# A nanobody against HicB, one mutation at a time

The target is the Mycobacterium protein HicB: MNRYTFRVEWCSECHEYLARCLELPFLTERAPAAQRAVALVTKAVELHLKACREEGRDAPPPLTERGYSGTFVVRTSRALHTRLAIEATEQGVSMNQWVVQQLSGRQPKNSFGELFFD

The starting binder is a 118-residue nanobody: QVQLVESGGGLVQPGGSLRLSCAASGFNFSDYAMTWVRQAPGKGPEWIAVIYRGGTVMHTDSTKGRFTISRDNAKNTLYLQMTSLKPEDTALYYCAKIGVKSSFDEYRGPGTQVTVSS

Predicted complex (target, then binder):
């Protein structure tokens, strides 16, 4: 078990399911059934990992195992910074608490399926 | 600056052959696994083959036996020999460098068009 993160989505233009591995985005597979697409991409990932071991090269670590601390720096516009400060003051909470609340409630807006590996 | 430039595409009849080339510069070509990927109009991207720095090759099932990936490290060039071409092979073909540790190191070229029709 490679512990990688997989996504499977219906592609209306393709009339198939697309499955991809987020850590190895060049590996994508298509199939009429979602279960089949996932099986194909899982096989491709296992073959790739086998090749990496034979070549003596490391594979990327799983996204879920990269040791994120929970602390990071965000660089924003001055206007956004001011807006967040005003909003946090209005709500009676710290800037950090306000920002965390906003991030926890958001849904992703961008499709992962449009990115391709280098 | 990493640069990949594909060439060798064109119009070909069913059953014909083409050899695609990918000229690489701006990085140590021999240190990286390289891949060919294609994308047909209205379809998701489809990986074709990977060649690793030690020469190990991985091919997708749909083109196995018809397409052969190779590399010439002295010329910093990646190749795709295509034979027994079919109309469904019509696509834009890209070469790409496979990143080892981060998606930020992923690069691809602009692609070369292959059209298979009578």
């Amino acid at each position: 078990m490679n512990r990688y993160t997989f996504r499977v989505e219906w592609c209306s233009e393709c009339h198939e399911y697309l499955a991809r591995c987020l850590e190895l985005p060049f590996l994508t597979e298509r199939a009429p059934a979602a279960q089949r697409a996932v099986a194909l991409v899982t096989k491709a990932v296992e073959l790739h990992l086998k090749a990496c071991r034979e070549e003596g090269r490391d594979a990327p670590p799983p996204l879920t195992e990269r040791g994120y601390s929970g602390t990071f720096v965000v660089r924003t516009s001055r206007a956004l910074h001011t807006r967040l400060a005003i909003e946090a003051t209005e709500q009676g909470v710290s800037m950090n608490q306000w920002v965390v609340q906003q991030l926890s409630g958001r849904q992703p807006k961008n499709s992962f399926g449009e990115l391709f590996f280098d | 600056q990493v640069q990949l430039v594909e060439s060798g595409g064109g119009l070909v009849q069913p059953g014909g052959s083409l050899r695609l080339s990918c000229a690489a510069s701006g990085f140590n070509f021999s240190d990286y696994a390289m891949t060919w990927v294609r994308q047909a109009p209205g379809k998701g991207p489809e990986w074709i083959a990977v060649i690793y720095r030690g020469g190990t090759v991985m091919h997708t099932d749909s083109t196995k036996g018809r397409f052969t990936i190779s590399r010439d490290n002295a010329k910093n060039t990646l190749y795709l020999q295509m034979t027994s071409l079919k109309p469904e092979d019509t696509a834009l073909y890209y070469c790409a460098k496979i990143g080892v540790k981060s998606s930020f190191d992923e690069y691809r070229g602009p692609g070369t068009q292959v059209t298979v029709s009578s």

The site on HicB includes a helix carrying His48, Ala51 and Glu55, the loop after it with Arg57, and a stretch from Phe26 to Arg30 that runs from a loop into a strand. The nanobody's second binding loop, CDR2, lies against the helix, while its framework residue Trp47 meets the target's Leu27, Glu29 and Ala44.

Residues are numbered sequentially along each chain, not by an antibody scheme. All structures and outcomes here are computational predictions, not measurements.

## Position 105 in CDR3

In what direction, if any, would aspartate 105 to lysine move predicted binding? Downward. The binder's Asp105 has no steady target contact, and lysine only grazes the target's Asp118. Over in CDR2, Thr56 loses its hydrogen bonds to the target's Glu55, so the cost may be indirect.

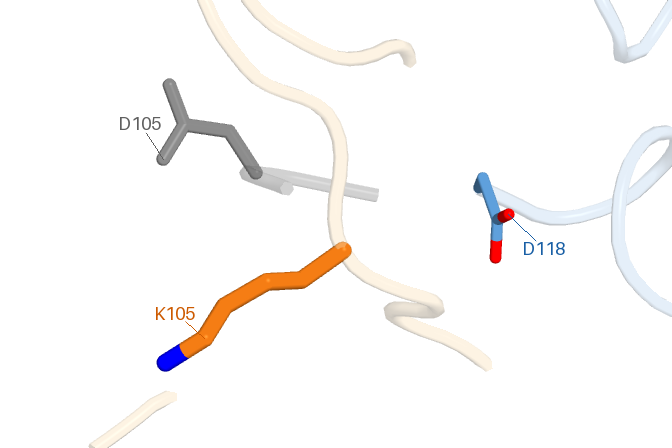
Aspartate 105 to lysine near the target's Asp118, with the old binder laid onto the new pose, the old side chain in gray, the new one in orange and the target's residues in blue. Each close-up shows one of several predicted models, with close polar atoms joined by dashes; the discussion ignores those that don't recur across predictions.

Does aspartate 105 to glycine weaken or strengthen the modelled association? It weakens it. The binder can no longer be placed reliably on HicB. There is no steady contact to lose here, which suggests that aspartate matters to the loop itself.

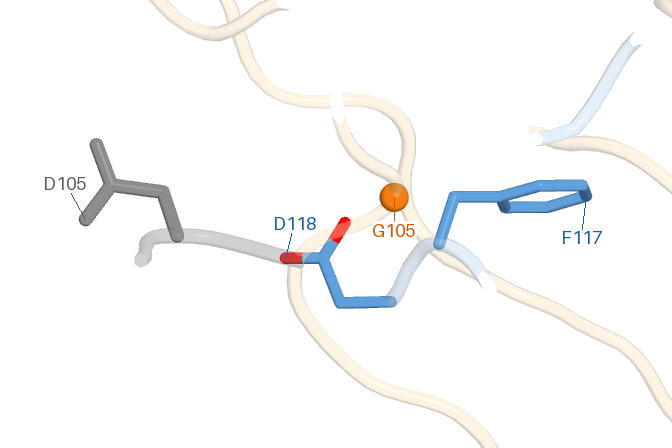
Aspartate 105 to glycine, laid onto the earlier pose, near the target's Phe117 and Asp118.

Will aspartate 105 to histidine let the binder engage more strongly? No, the prediction is weaker binding, again with an uncertain pose. Three very different replacements all fall short, so Asp105 may help shape CDR3, though the contacts don't show how. The starting design remains the running best.

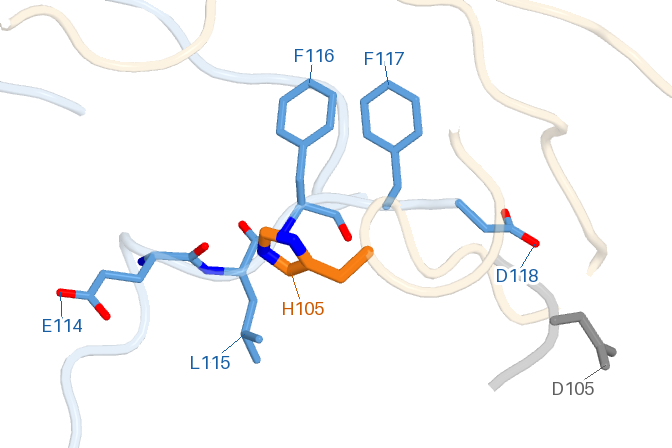
Aspartate 105 to histidine, laid onto the earlier pose, near the target's Glu114 through Asp118.

## CDR1 and CDR2 along the helix

Is methionine 58 to tyrosine a gain, a loss or a wash? A predicted loss. The binder's Met58 rests against Leu47 and His48 on the target helix, while the tyrosine design finds no clear pose. A flexible side chain probably fits this surface better than a rigid ring.

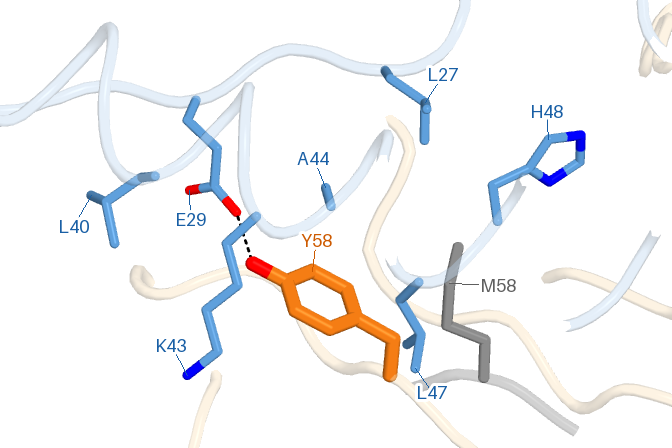
Methionine 58 to tyrosine, with target residues including Leu27, Ala44, Leu47 and His48.

Would glycine 54 to lysine be worth keeping? Yes, predicted binding improves. The binder's Gly54 offers only a backbone hydrogen bond to the target's Glu55. Lysine keeps that bond and also lies against the glutamate, where its positive charge is probably welcome.

The backbones of neighbouring Arg53 and Gly55 now bond to the target's Glu55 too, and the binder's Thr56 meets the target's Ala51. This design becomes the running best.

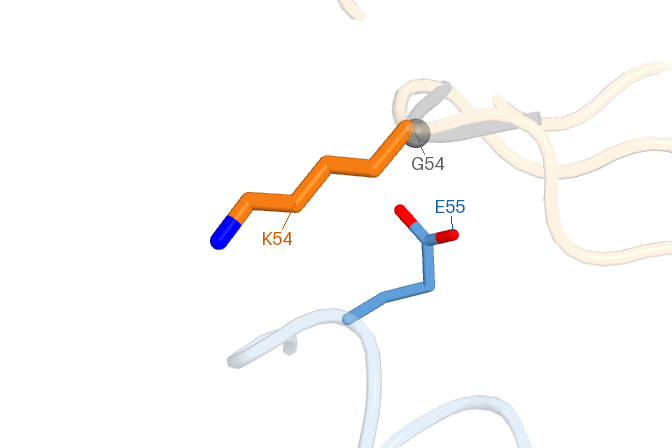
Glycine 54 to lysine beside the target's Glu55.

Which way does tyrosine 52 to threonine move computed binding? Sharply downward. The binder's Tyr52 hydrogen-bonds to the target's His48 and spreads its ring over His48, Ala51 and Glu55. Threonine also has a hydroxyl but is probably too short to cover this stretch, and no dependable pose emerges.

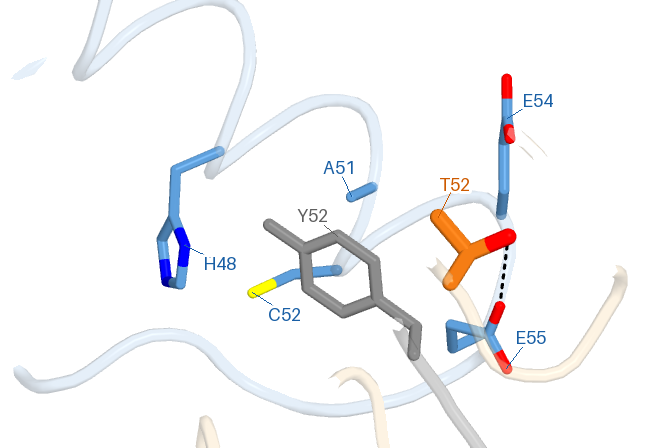
Tyrosine 52 to threonine, with target residues including His48, Ala51 and Glu55.

Does aspartate 31 to asparagine weaken or strengthen the predicted association? It does neither. This CDR1 residue bonds to the target's Arg57 through its backbone, which asparagine does equally well. The charge seems to matter little, and the running best keeps Asp31.

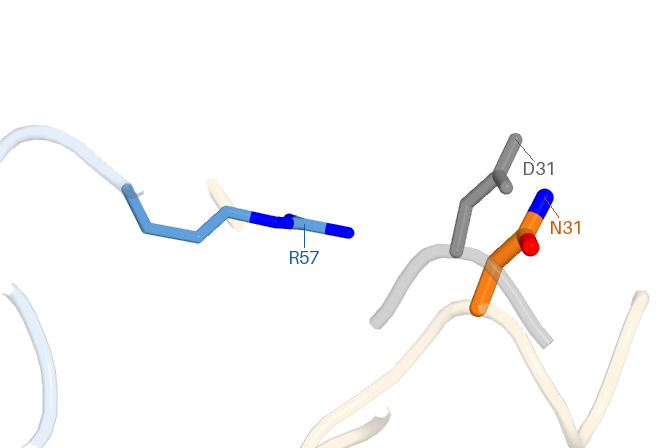
Aspartate 31 to asparagine beside the target's Arg57.

Will threonine 56 to aspartate give a stronger grip? No, the modelled grip is far weaker. The binder's Thr56 touches the target's Ala51 and hydrogen-bonds to Glu55 through both backbone and side chain. Aspartate replaces a hydroxyl donor with a negative charge beside that glutamate, a likely reason the pose becomes uncertain.

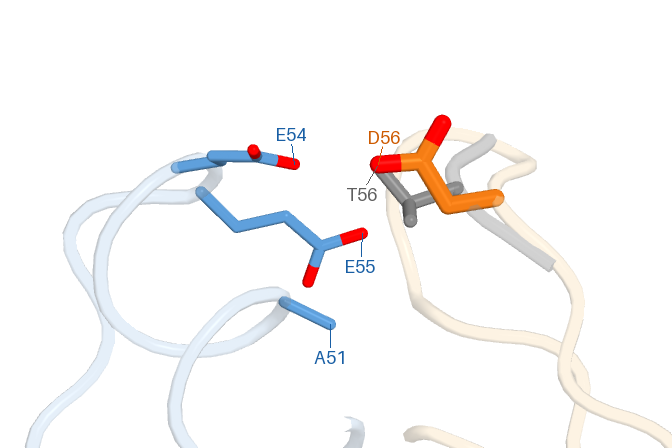
Threonine 56 to aspartate near the target's Ala51, Glu54 and Glu55.

## CDR3 near the target's Arg57 and His48

How about valine 100 to aspartate: gain, loss or wash? A computed gain. The binder's Val100 only brushes the target's Pro60, whereas aspartate forms a salt bridge with Arg57. A polar side chain plausibly suits this charged loop better than a greasy one.

The pose also shifts. Among other changes, the binder's Trp47 moves its hydrogen bond from the target's Glu29 to the backbone of Thr28, and the binder's Val50 eases away from the target's Phe26. Asp100 joins Lys54 in the running best.

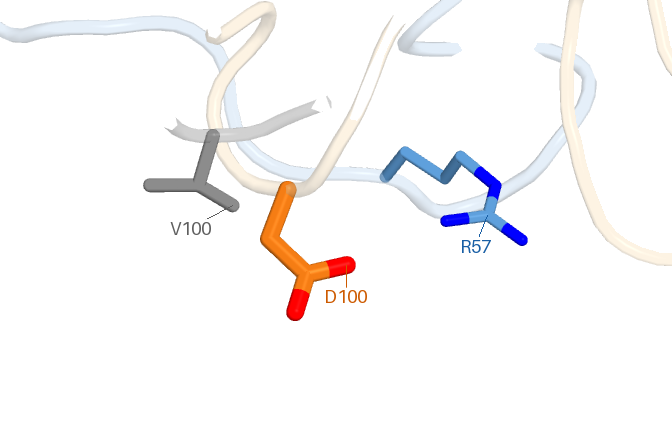
Valine 100 to aspartate beside the target's Arg57, with the old binder laid onto the new pose.

Is serine 102 to lysine worth adopting? No, predicted binding declines. In the running best, Ser102 sits against the target's His48 and hydrogen-bonds to it. Lysine makes no lasting contact, and the binder shifts, giving up Trp47's hold on the target's Thr28. The longer side chain may simply not fit where serine does.

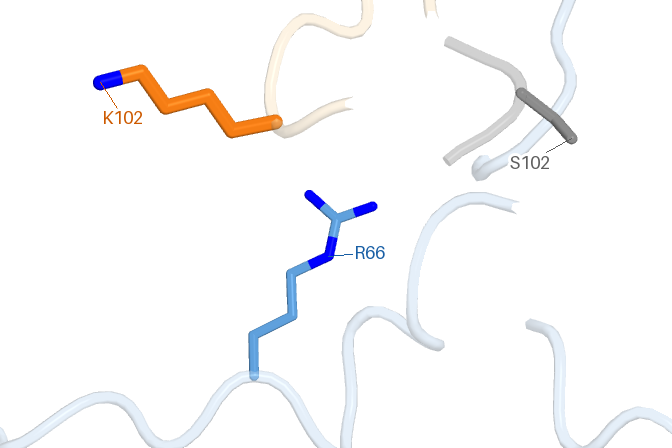
Serine 102 to lysine near the target's Arg66, with the old binder laid onto the new pose.

## CDR2 from the target's Phe26 to Glu55

Where does valine 50 to tyrosine take predicted binding? A long way down. The binder's Val50 makes only slight contact with the target's Phe26, which might suggest room for something larger. Yet tyrosine leaves the complex without a trustworthy pose, perhaps because its ring crowds the interface.

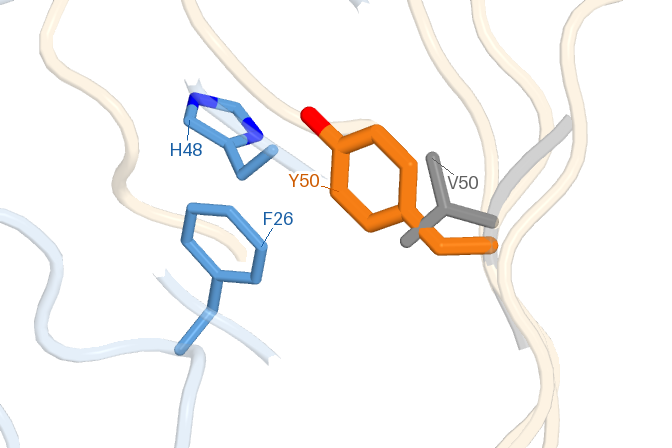
Valine 50 to tyrosine near the target's Phe26 and His48.

Does returning lysine 54 to glycine weaken or strengthen the computed association? It weakens it greatly. By now the binder's Lys54 hydrogen-bonds to the backbone of the target's Glu54 as well as holding Glu55, and with glycine the placement is unclear. The drop is larger than the earlier gain, suggesting that the current pose depends more on this lysine.

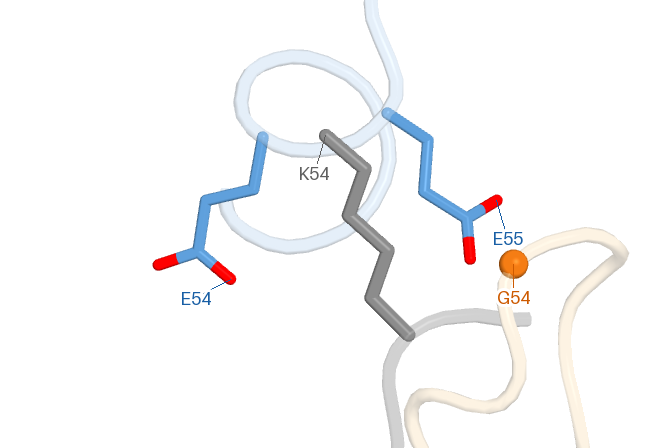
Lysine 54 to glycine beside the target's Glu54 and Glu55.

Will tyrosine 52 to phenylalanine let the binder engage more strongly? No, less strongly in the prediction. The ring still covers the target's His48 and Ala51 and even adds Cys52 and Glu55, but the hydrogen bond to His48 is gone. Together with the steeper fall for threonine, this suggests that the ring does much of the work and a well-placed hydroxyl adds to it.

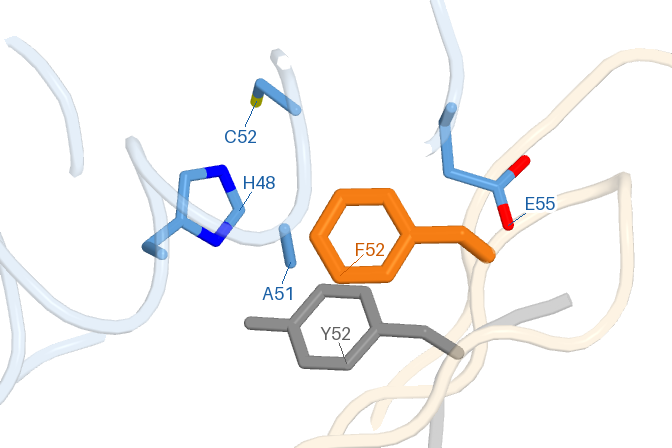
Tyrosine 52 to phenylalanine among the target's His48, Ala51, Cys52 and Glu55.

## CDR3 between the target's Pro60 and Phe26

Is lysine 101 to valine a gain, a loss or a wash? A modelled loss. The binder's Lys101 skims the target's Asp58 and Pro60, while valine settles against Pro60. The pose shifts, trading framework contacts with the target's Glu13 and Thr28 for others. With gains as well as losses, the contacts don't clearly explain the result.

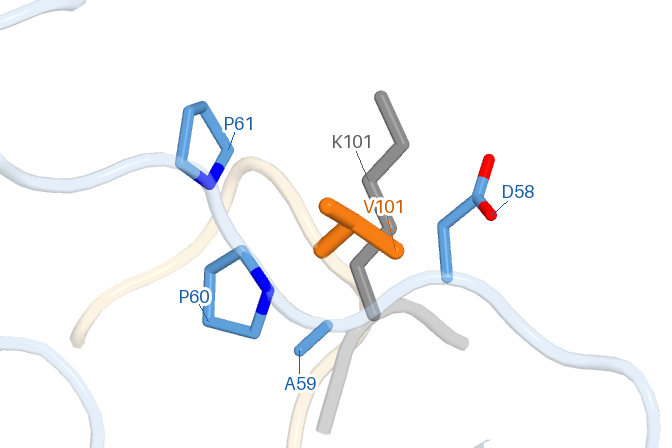
Lysine 101 to valine along the target's Asp58, Ala59, Pro60 and Pro61.

Would phenylalanine 104 to proline be worth keeping? Yes, computed binding improves. The binder's Phe104 leans on the target's Phe26, whereas proline has only glancing contacts with Glu23, Pro60 and Arg66.

The explanation may lie in the shifted pose. The binder's Thr35 now meets the target's Phe26, its Pro45 meets Thr28, and its Trp47 leaves Thr28 to bond with Glu29 again. Removing a bulky ring or stiffening the loop could allow this fit. Pro104 joins Lys54 and Asp100 in the running best.

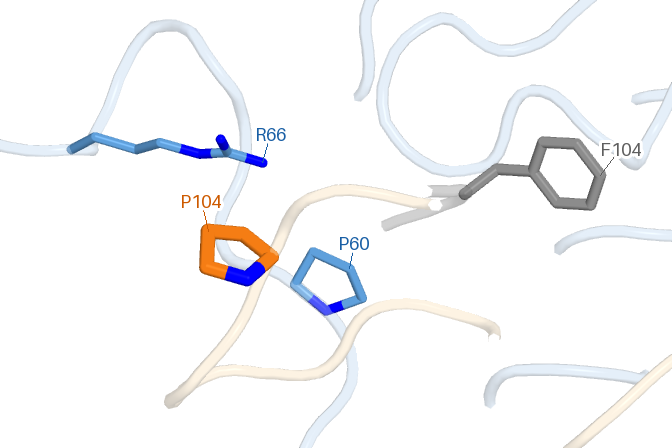
Phenylalanine 104 to proline near the target's Pro60 and Arg66, with the old binder laid onto the new pose.

In what direction, if any, does aspartate 100 to threonine move predicted binding? It stays about level. The salt bridge to the target's Arg57 gives way to light contacts from Arg57 through Pro61, while the binder's Lys101 rearranges its backbone bonds to reach the target's Ala59 as well as Asp58. Those bonds may compensate, so the salt bridge appears replaceable. The running best keeps Asp100.

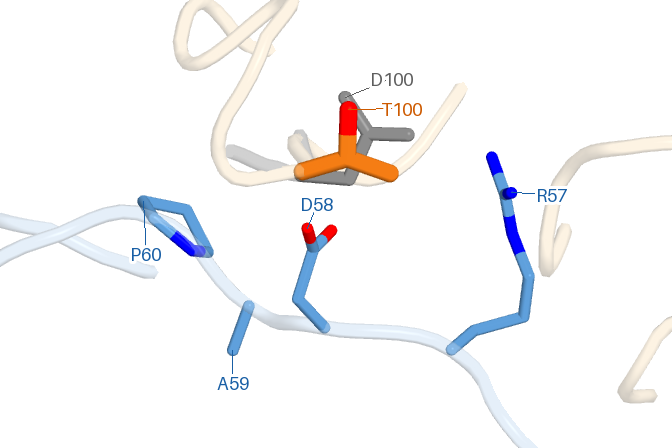
Aspartate 100 to threonine along the target's Arg57, Asp58, Ala59 and Pro60.

Does isoleucine 98 to histidine weaken or strengthen the modelled association? Neither, to any real degree. The binder's Ile98 contacts the target's Phe26 and His48, and histidine contacts Leu27 and His48. Elsewhere, the binder's Val37 picks up Phe26 as its Thr35 and Val50 let go. The exchanges seem to balance, and Ile98 stays.

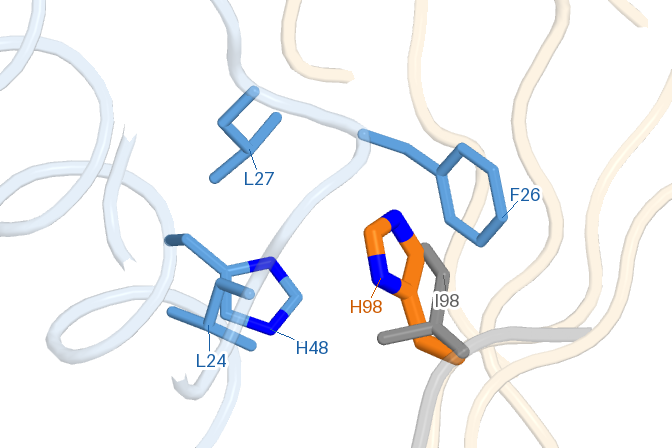
Isoleucine 98 to histidine among the target's Leu24, Phe26, Leu27 and His48.

## The whole interface

The best design overall carries glycine 54 to lysine, valine 100 to aspartate and phenylalanine 104 to proline. It is predicted to bind far better than the start, and its interface is modelled with confidence.

Its sequence is: QVQLVESGGGLVQPGGSLRLSCAASGFNFSDYAMTWVRQAPGKGPEWIAVIYRKGTVMHTDSTKGRFTISRDNAKNTLYLQMTSLKPEDTALYYCAKIGDKSSPDEYRGPGTQVTVSS

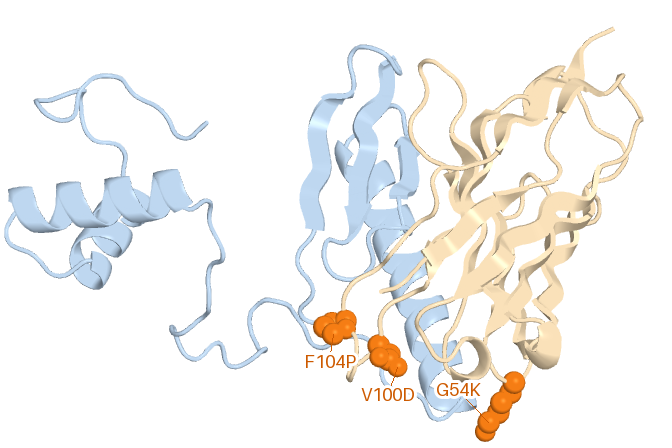
The final complex, with HicB in pale blue, the binder in pale orange and the side chains that differ from the start as orange spheres.

So what does HicB want from a binder? Above all, the predictions favor a CDR2 fitted closely to the target helix. That means an aromatic ring with a hydroxyl at binder position 52 for the target's His48, and a flexible methionine at 58 for Leu47 and His48. Around the target's Glu55, they favor hydrogen-bond donors, with lysine at binder position 54 and threonine at 56.

Around the target's Phe26, the favored design packs Thr35, Trp47, Val50 and Ile98, with histidine tolerated at 98. In CDR3, the predictions prefer a small polar residue at 100, either aspartate or threonine, and proline over phenylalanine at 104. They also favor keeping the binder's Lys101, Ser102 and Asp105, even though Asp105 has no steady target contact.

The predictions argue against bulky tyrosines at binder positions 50 and 58, a negative charge at 56, and removing the ring at 52 or the side chain at 54.